# Mutating a minibinder against a phasin domain-containing protein

The binder covered two helices and their connecting loop on a phasin domain-containing protein from a Solirubrobacterales bacterium. This surface was largely hydrophobic, with scattered charges and a polar loop, and the 91-residue minibinder met it mainly through helices 1 and 3. All structures and binding outcomes here were computed, not measured.

Target sequence: MYLLICKQSQTRHQEQTLMANTHTKTGTDNAFEHARDLNDQFLVAARKAGNLYLDSYEKAVERAADLELKFAGMTQQDWIKNLAQAQVDIARDVTSSYTAAARTLLK

Starting binder: SPEADQQVIENVILNAVLTRGALILLIQFGGLLFTPEEIIEILNGWIEEMKGNIEKAKATNDEKKPELIETLEEFIEFMEELVEAVKAASN

Modelled complex:
Amino acid sequence: MYLLICKQSQTRHQEQTLMANTHTKTGTDNAFEHARDLNDQFLVAARKAGNLYLDSYEKAVERAADLELKFAGMTQQDWIKNLAQAQVDIARDVTSSYTAAARTLLK
Amino acid sequence: SPEADQQVIENVILNAVLTRGALILLIQFGGLLFTPEEIIEILNGWIEEMKGNIEKAKATNDEKKPELIETLEEFIEFMEELVEAVKAASN
């Protein structure tokens, strides 16, 4: 599930932050500079992973919507067509609101 | 009979539409509600249900059968991809 991928990315982020604080070289100034550089690289990677996840999430919702509308195209019952369209419209609105909010947090 | 075949096809379509709606909710909220194992179990159950729907459609002579089966196969493939994504994410 794409939501589980997001949870996994958050877990890895926490683990990488802890590892970035581990001193591996001599000298306090060198350790702080390496830890800062690793933290910056981690934050860039985390933002990229988050944006890739959100892109995948949007694609999954659109693939699901396309399939639902294909099924709706085959029915003779207008109430099923209307149900399918309502489900797709709601899913698109929820997705747009969620991904906009999530992207704001990833800045 | 043509009427009975049409009713089977319409029932399959309705079931697929409702299952697709539930899949959207699972995609949007499933990680908040279920463990990865529970999500995989739900998806596998829906995959088997859609395979059953393909067999029901194959037993008819309705003109919509080829398109319906193709779309059900696409749905199964999508859910199988989601199962693999969940496994990869939970590893």

Target residues are marked as such, and all others belong to the binder. Each mutant was made from, and compared with, the best design so far. Mutations were carried forward only where stated.

## Glutamate 10 to valine, glutamate 74 to valine

With both mutations, predicted affinity fell sharply. Glu10 in helix 1 had hydrogen-bonded to the target's loop at Thr75, Gln76 and Gln77, while Glu74 in helix 3 had formed a salt bridge with target Lys70. Valine can do neither, but the mutant could not be placed reliably, leaving the cause unresolved.

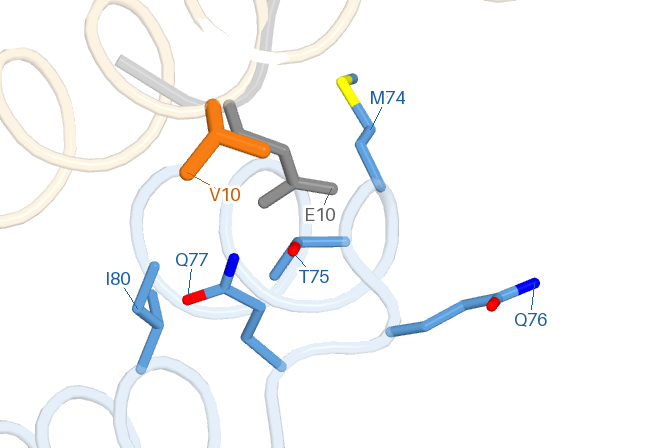
Glutamate 10 to valine near target Thr75, Gln76 and Gln77, with the old side chain gray, the new one orange and target residues blue. Only one of the repeated predictions is pictured each time, with dashes for its possible hydrogen bonds; the text counts only contacts that most of the models share.

## Leucine 26 to tyrosine, phenylalanine 29 to asparagine

Once these mutations were made, the binder was predicted to bind about as before. Neither helix 1 position touched the target consistently before or after, which probably explained the tolerance.

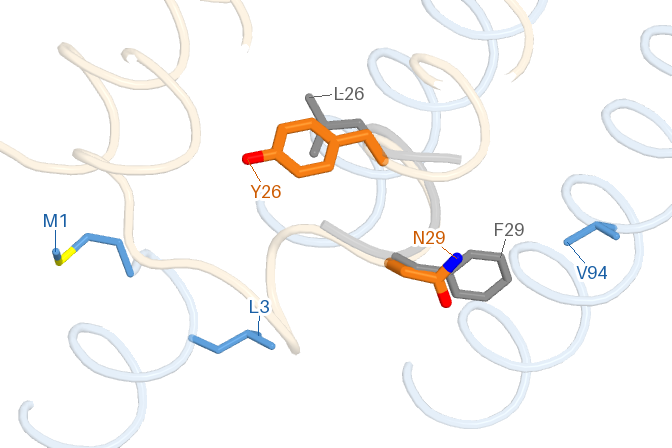
Leucine 26 to tyrosine and phenylalanine 29 to asparagine, with target Met1, Leu3 and Val94.

## Glutamate 10 to histidine

In silico, this mutant's affinity dropped far below that of the best design so far. Glutamate's hydrogen bonds to the loop gave way to an uncertain binding arrangement. The bulkier ring may have fitted poorly there.

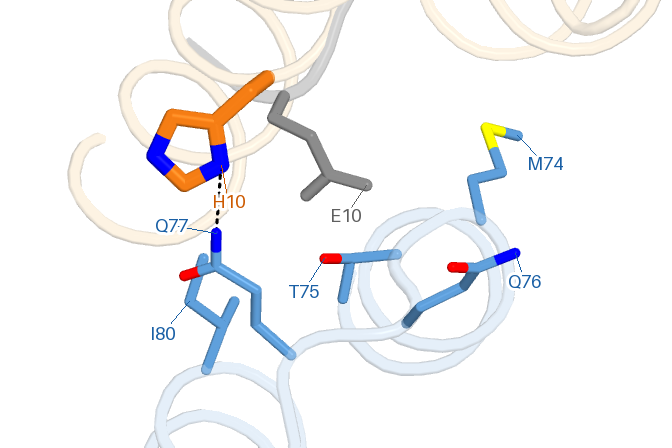
Glutamate 10 to histidine, with target Thr75, Gln76 and Gln77.

## Leucine 18 to phenylalanine, isoleucine 27 to methionine

The computed verdict on this pair was steady binding. In helix 1, Phe18 rested against target Leu83, which leucine had only grazed, and Val17 reached it too. Met27 traded target Tyr57 for target Ala60 and Val61. The extra hydrophobic contact brought no evident benefit.

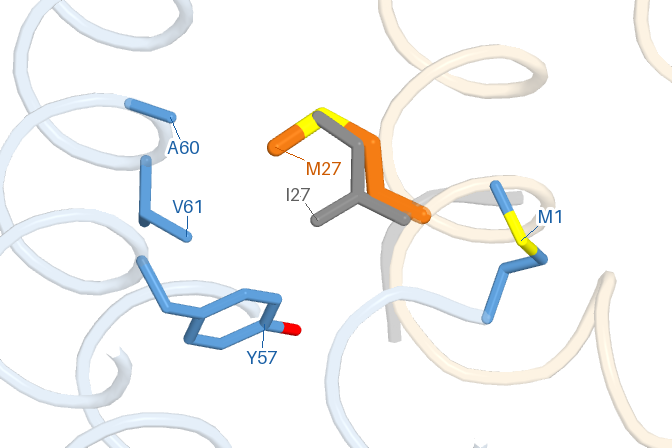
Isoleucine 27 to methionine, with target Tyr57, Ala60 and Val61.

## Valine 17 to methionine, phenylalanine 75 to isoleucine

These mutations rendered the modelled binder far less sticky. Met17 kept valine's contacts with target Ile80 and Ala84 and added target Phe71 and Ala72. In helix 3, Ile75 retained target Phe71 but lost target Leu67. Either crowding at 17 or thinner packing at 75 could have been responsible.

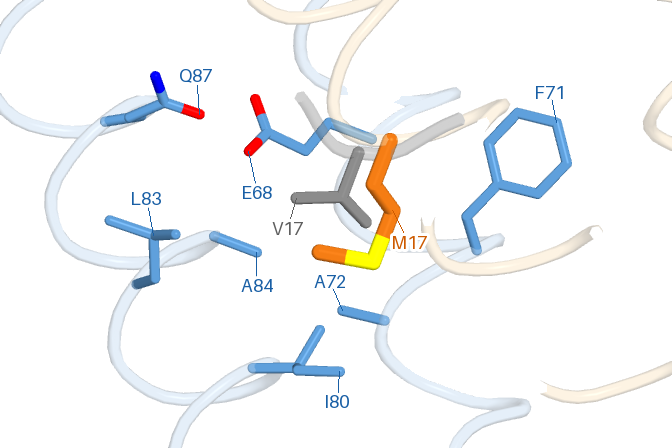
Valine 17 to methionine, with target Phe71, Ala72, Ile80 and Ala84.

## Leucine 14 to isoleucine

With isoleucine here, predicted affinity fell steeply. Leu14 in helix 1 had nestled against target Trp79 and Ile80, whereas Ile14 reached only the latter. Hydrogen bonds from Gln6 and Glu10 to target Gln76 also disappeared. Branching nearer the backbone apparently suited this patch poorly.

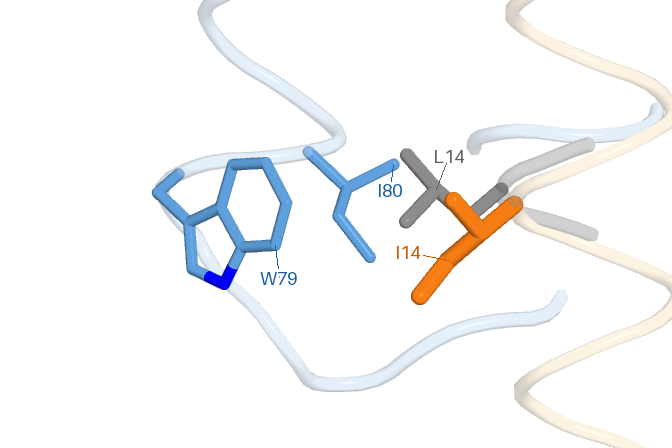
Leucine 14 to isoleucine, with target Trp79 and Ile80.

## Leucine 14 to glutamate

Once glutamate was in place, the binder was predicted to bind more loosely. Glu14 still reached target Trp79 and Ile80, although Gln6 lost its hydrogen bond to target Gln76. Holding a charge against hydrophobic side chains probably carried a cost.

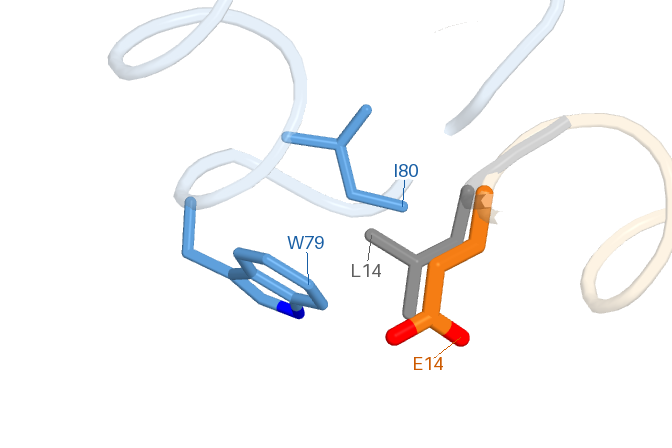
Leucine 14 to glutamate, with target Trp79 and Ile80.

## Phenylalanine 29 to methionine, threonine 71 to valine

Computed affinity declined relative to the best design so far. Position 29 still made no lasting contact, and Val71 in helix 3 touched target Lys70, Phe71 and Met74 just as threonine had. The contacts did not explain the decline.

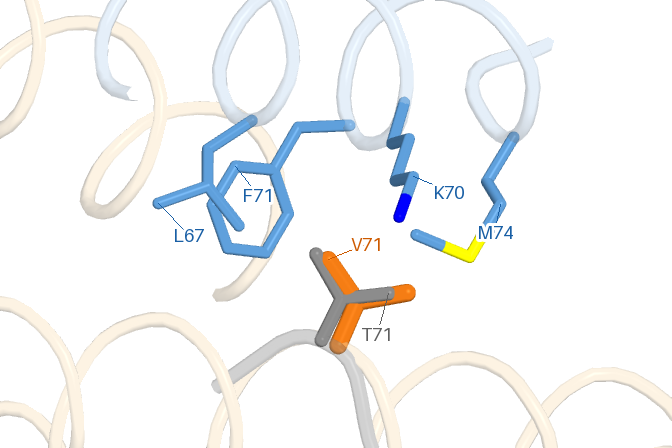
Threonine 71 to valine, with target Lys70, Phe71 and Met74.

## Valine 17 to serine, glutamate 81 to lysine

The predicted verdict was much weaker binding. Small, polar Ser17 only brushed the target where valine had packed. Lys81 in helix 3 lost the salt bridge to target Arg63, which paired with Glu74 instead. Both lost packing and an unfavorable positive charge were plausible causes.

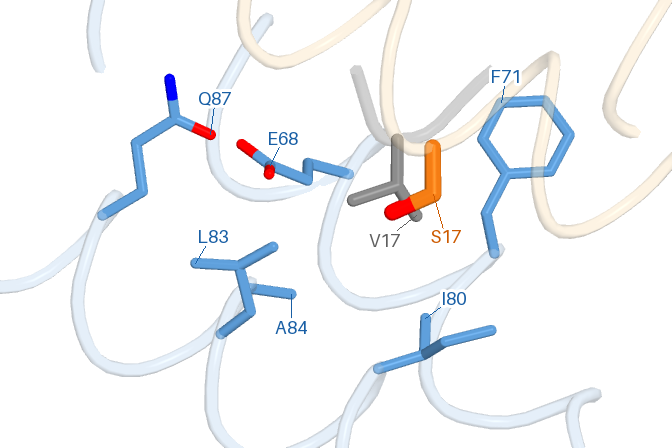
Valine 17 to serine, with target Glu68, Phe71, Ile80 and Ala84.

## Leucine 68 to serine

Serine left the modelled binder much less sticky. Leu68 in helix 3 had covered target Phe71 and Met74, but Ser68 scarcely reached even the methionine. This hydrophobic patch seemed to need a larger nonpolar partner.

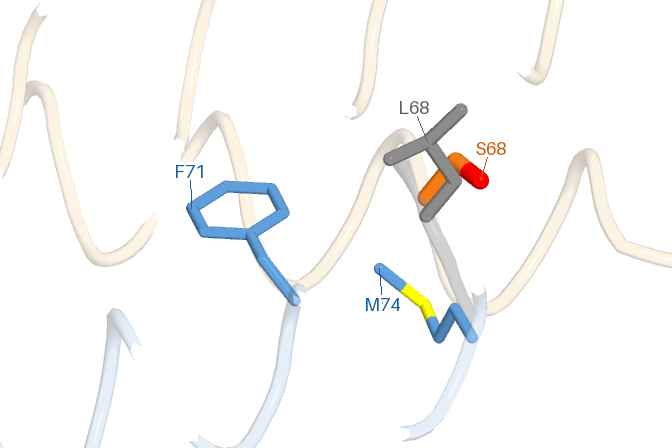
Leucine 68 to serine, with target Phe71 and Met74.

## Isoleucine 27 to tyrosine, glutamate 81 to aspartate

With these mutations, predicted affinity rose, and both were carried forward. Tyr27 kept isoleucine's contact with target Tyr57 and added target Val61, while Asp81 preserved the salt bridge to target Arg63. Elsewhere, Val17 and Ile24 picked up target Gln87, while Arg20 and Gln28 lost hydrogen bonds to the target's backbone. Broader packing by the aromatic ring may have helped, but neither mutation was tested alone.

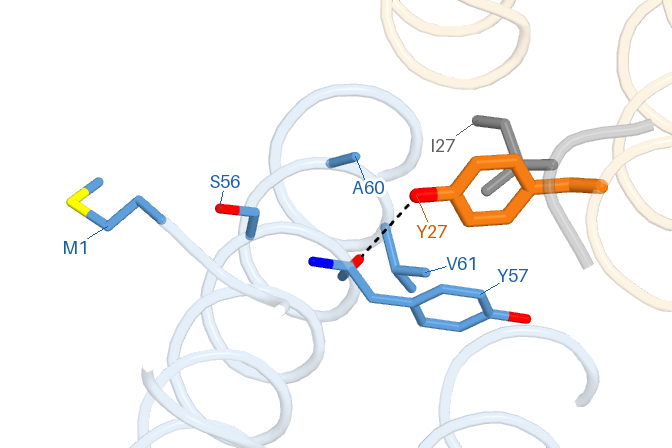
Isoleucine 27 to tyrosine, with target Tyr57, Ala60 and Val61.

## Valine 17 to isoleucine, glutamate 67 to alanine

Once both were introduced, the binder was expected to bind about as tightly as before. Ile17 kept valine's contacts and added target Phe71, while Phe75 lost target Leu67. Ala67 in helix 3 still touched target Met74, suggesting that this contact needed no charge.

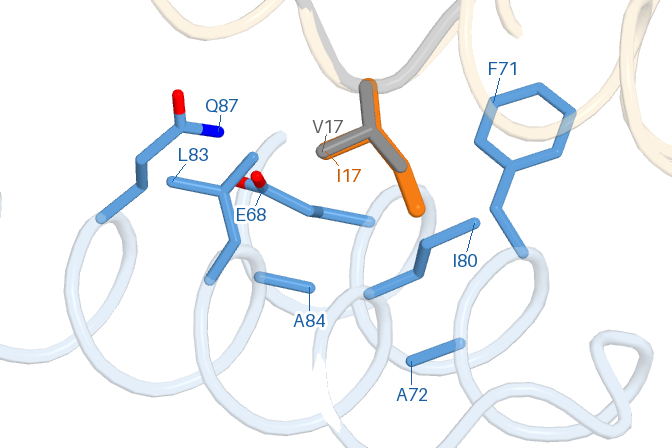
Valine 17 to isoleucine, with target Phe71, Leu83, Ala84 and Gln87.

## Leucine 14 to valine, aspartate 81 to serine

In silico, affinity sank far below that of the best design so far. The shorter Val14 held target Ile80 but lost target Trp79, and neutral Ser81 gave up the salt bridge to target Arg63. The first loss echoed isoleucine at 14, although either mutation could have contributed.

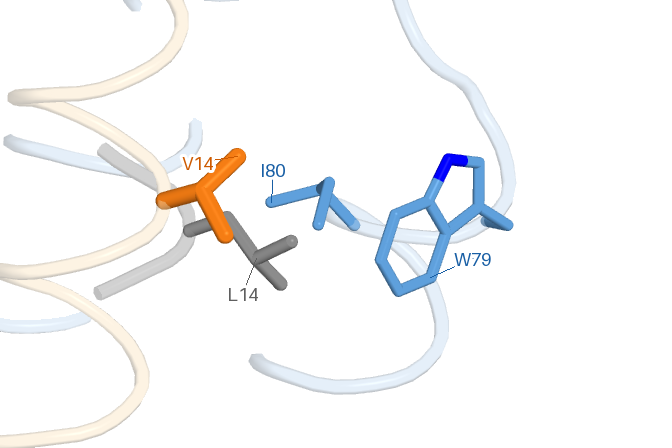
Leucine 14 to valine, with target Trp79 and Ile80.

## Leucine 68 to valine

The computed verdict on valine was weaker binding. Val68 kept target Met74 but no longer reached target Phe71, and Phe75 lost target Leu67. The penalty was milder than with serine, suggesting that both hydrophobicity and reach mattered.

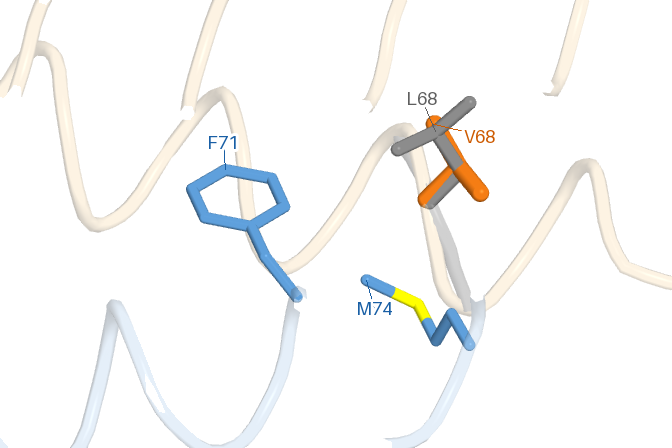
Leucine 68 to valine, with target Phe71 and Met74.

## Tyrosine 27 to valine, lysine 64 to leucine

This pair made the modelled binder far less sticky. Val27 retained target Tyr57 but lost target Val61, while Leu64 in helix 3 touched target Met74 as lysine had. Val17 and Ile24 also let go of target Gln87. This fitted a role for the tyrosine ring without isolating it.

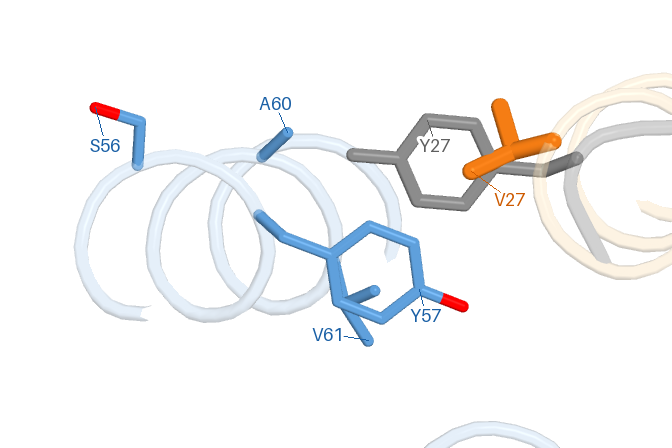
Tyrosine 27 to valine, with target Tyr57, Ala60 and Val61.

## Arginine 20 to serine

With serine here, predicted affinity rose, and the mutation was carried forward. Arg20 in helix 1 had lain against target Ala64 and formed a salt bridge with target Glu68, whereas Ser20 simply touched that glutamate. Val17 shifted from target Leu83 and Ala84 to target Phe71, Ala72 and Ile80. Removing bulk may have let the helix settle better, outweighing the lost salt bridge.

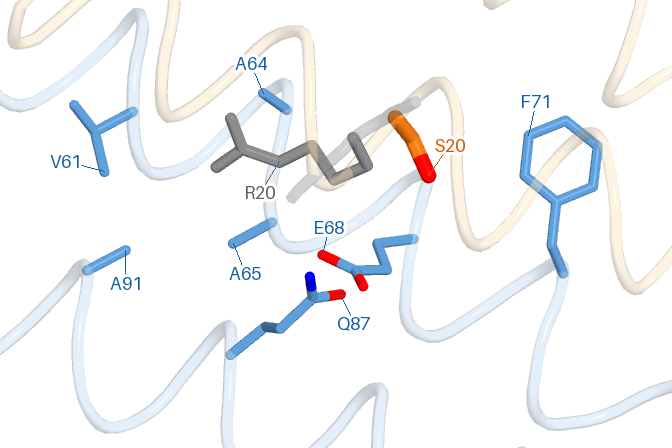
Arginine 20 to serine, with target Ala64, Glu68 and Phe71.

## Phenylalanine 75 to tyrosine

Once tyrosine was installed, the binder was predicted to bind much as before. Either ring lay against target Leu67 and Phe71, so the hydroxyl seemed to be tolerated. New hydrogen bonds from Gln6 to target Gln76 and from Ser20 to target Glu68 brought no clear gain.

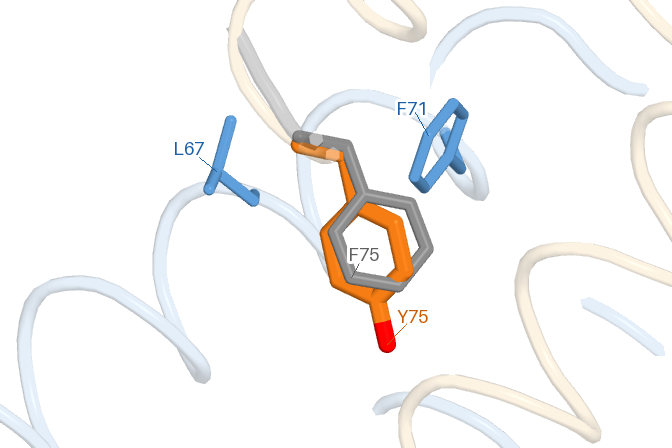
Phenylalanine 75 to tyrosine, with target Leu67 and Phe71.

## Threonine 71 to tryptophan

Computed affinity was on par with the best design so far. Like threonine, Trp71 touched target Lys70, Phe71 and Met74. The much larger side chain found no new partners, perhaps because its extra bulk faced solvent.

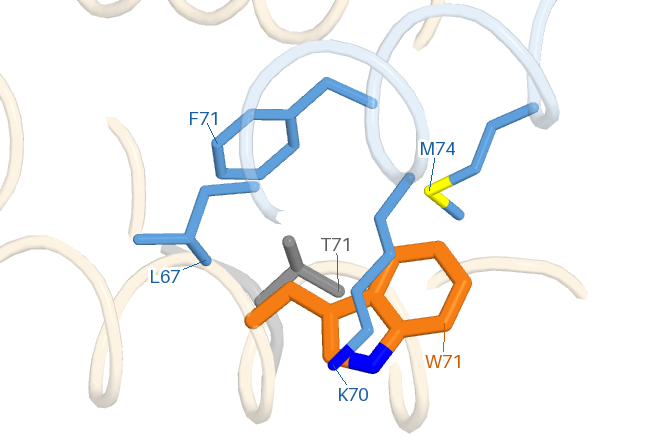
Threonine 71 to tryptophan, with target Lys70, Phe71 and Met74.

## Glutamate 10 to asparagine

The predicted verdict on asparagine was essentially unchanged binding. Asn10 maintained none of glutamate's loop contacts, and Ile13 lost target Thr75. The hydrogen bonds therefore appeared dispensable, so their loss alone could not explain the histidine result.

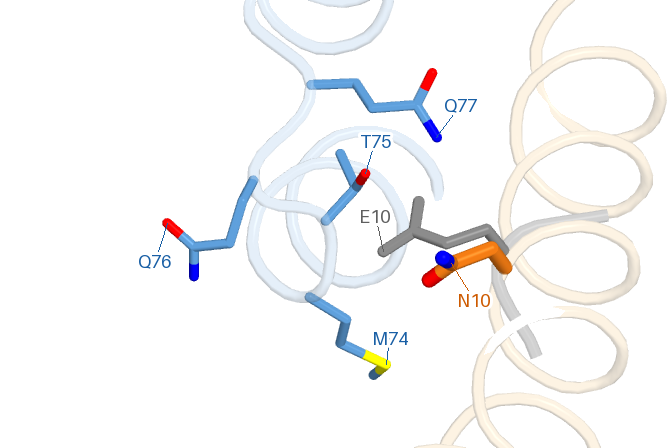
Glutamate 10 to asparagine, with target Thr75, Gln76 and Gln77.

## The resulting design and the target's preferences

The best design overall combined arginine 20 to serine, isoleucine 27 to tyrosine and glutamate 81 to aspartate. It was predicted to bind far better than the starting binder, with a confidently modelled interface.

Final binder: SPEADQQVIENVILNAVLTSGALILLYQFGGLLFTPEEIIEILNGWIEEMKGNIEKAKATNDEKKPELIETLEEFIEFMEDLVEAVKAASN

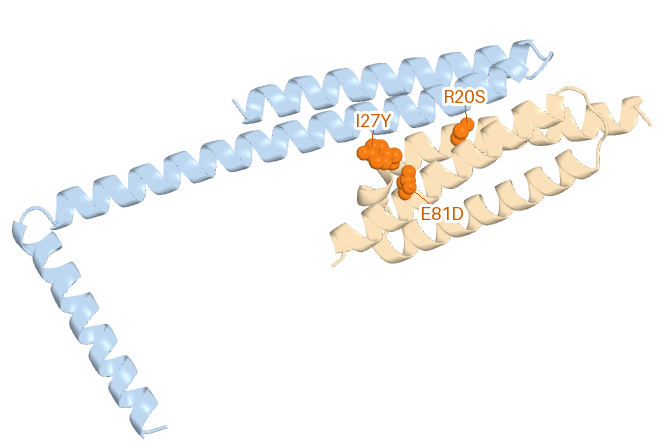
The final complex, with the target pale blue, the binder pale orange and side chains that differ from the start as orange spheres.

The predictions favored closely fitted hydrophobic packing. The clearest needs were leucine at 14, against target Trp79 and Ile80, and leucine at 68, against target Phe71 and Met74. Valine or isoleucine served at 17, as did phenylalanine or tyrosine at 75. Ile13, Ala16, Ile24, Gln28, Leu72 and Phe78 also lined the interface but were never varied.

Around that core, the predictions favored small serine over arginine at 20, and tyrosine at 27 together with an aspartate at 81 facing target Arg63. Position 10 accepted glutamate or asparagine, and extra bulk at 71 gained nothing.

The predictions disfavored charge or branching near the backbone at 14, shorter side chains at 68, and histidine at 10. Paired mutations argued, less conclusively, against methionine or serine at 17, valine at 10 or 27, isoleucine at 75, and removing the negative charge at 74 or 81.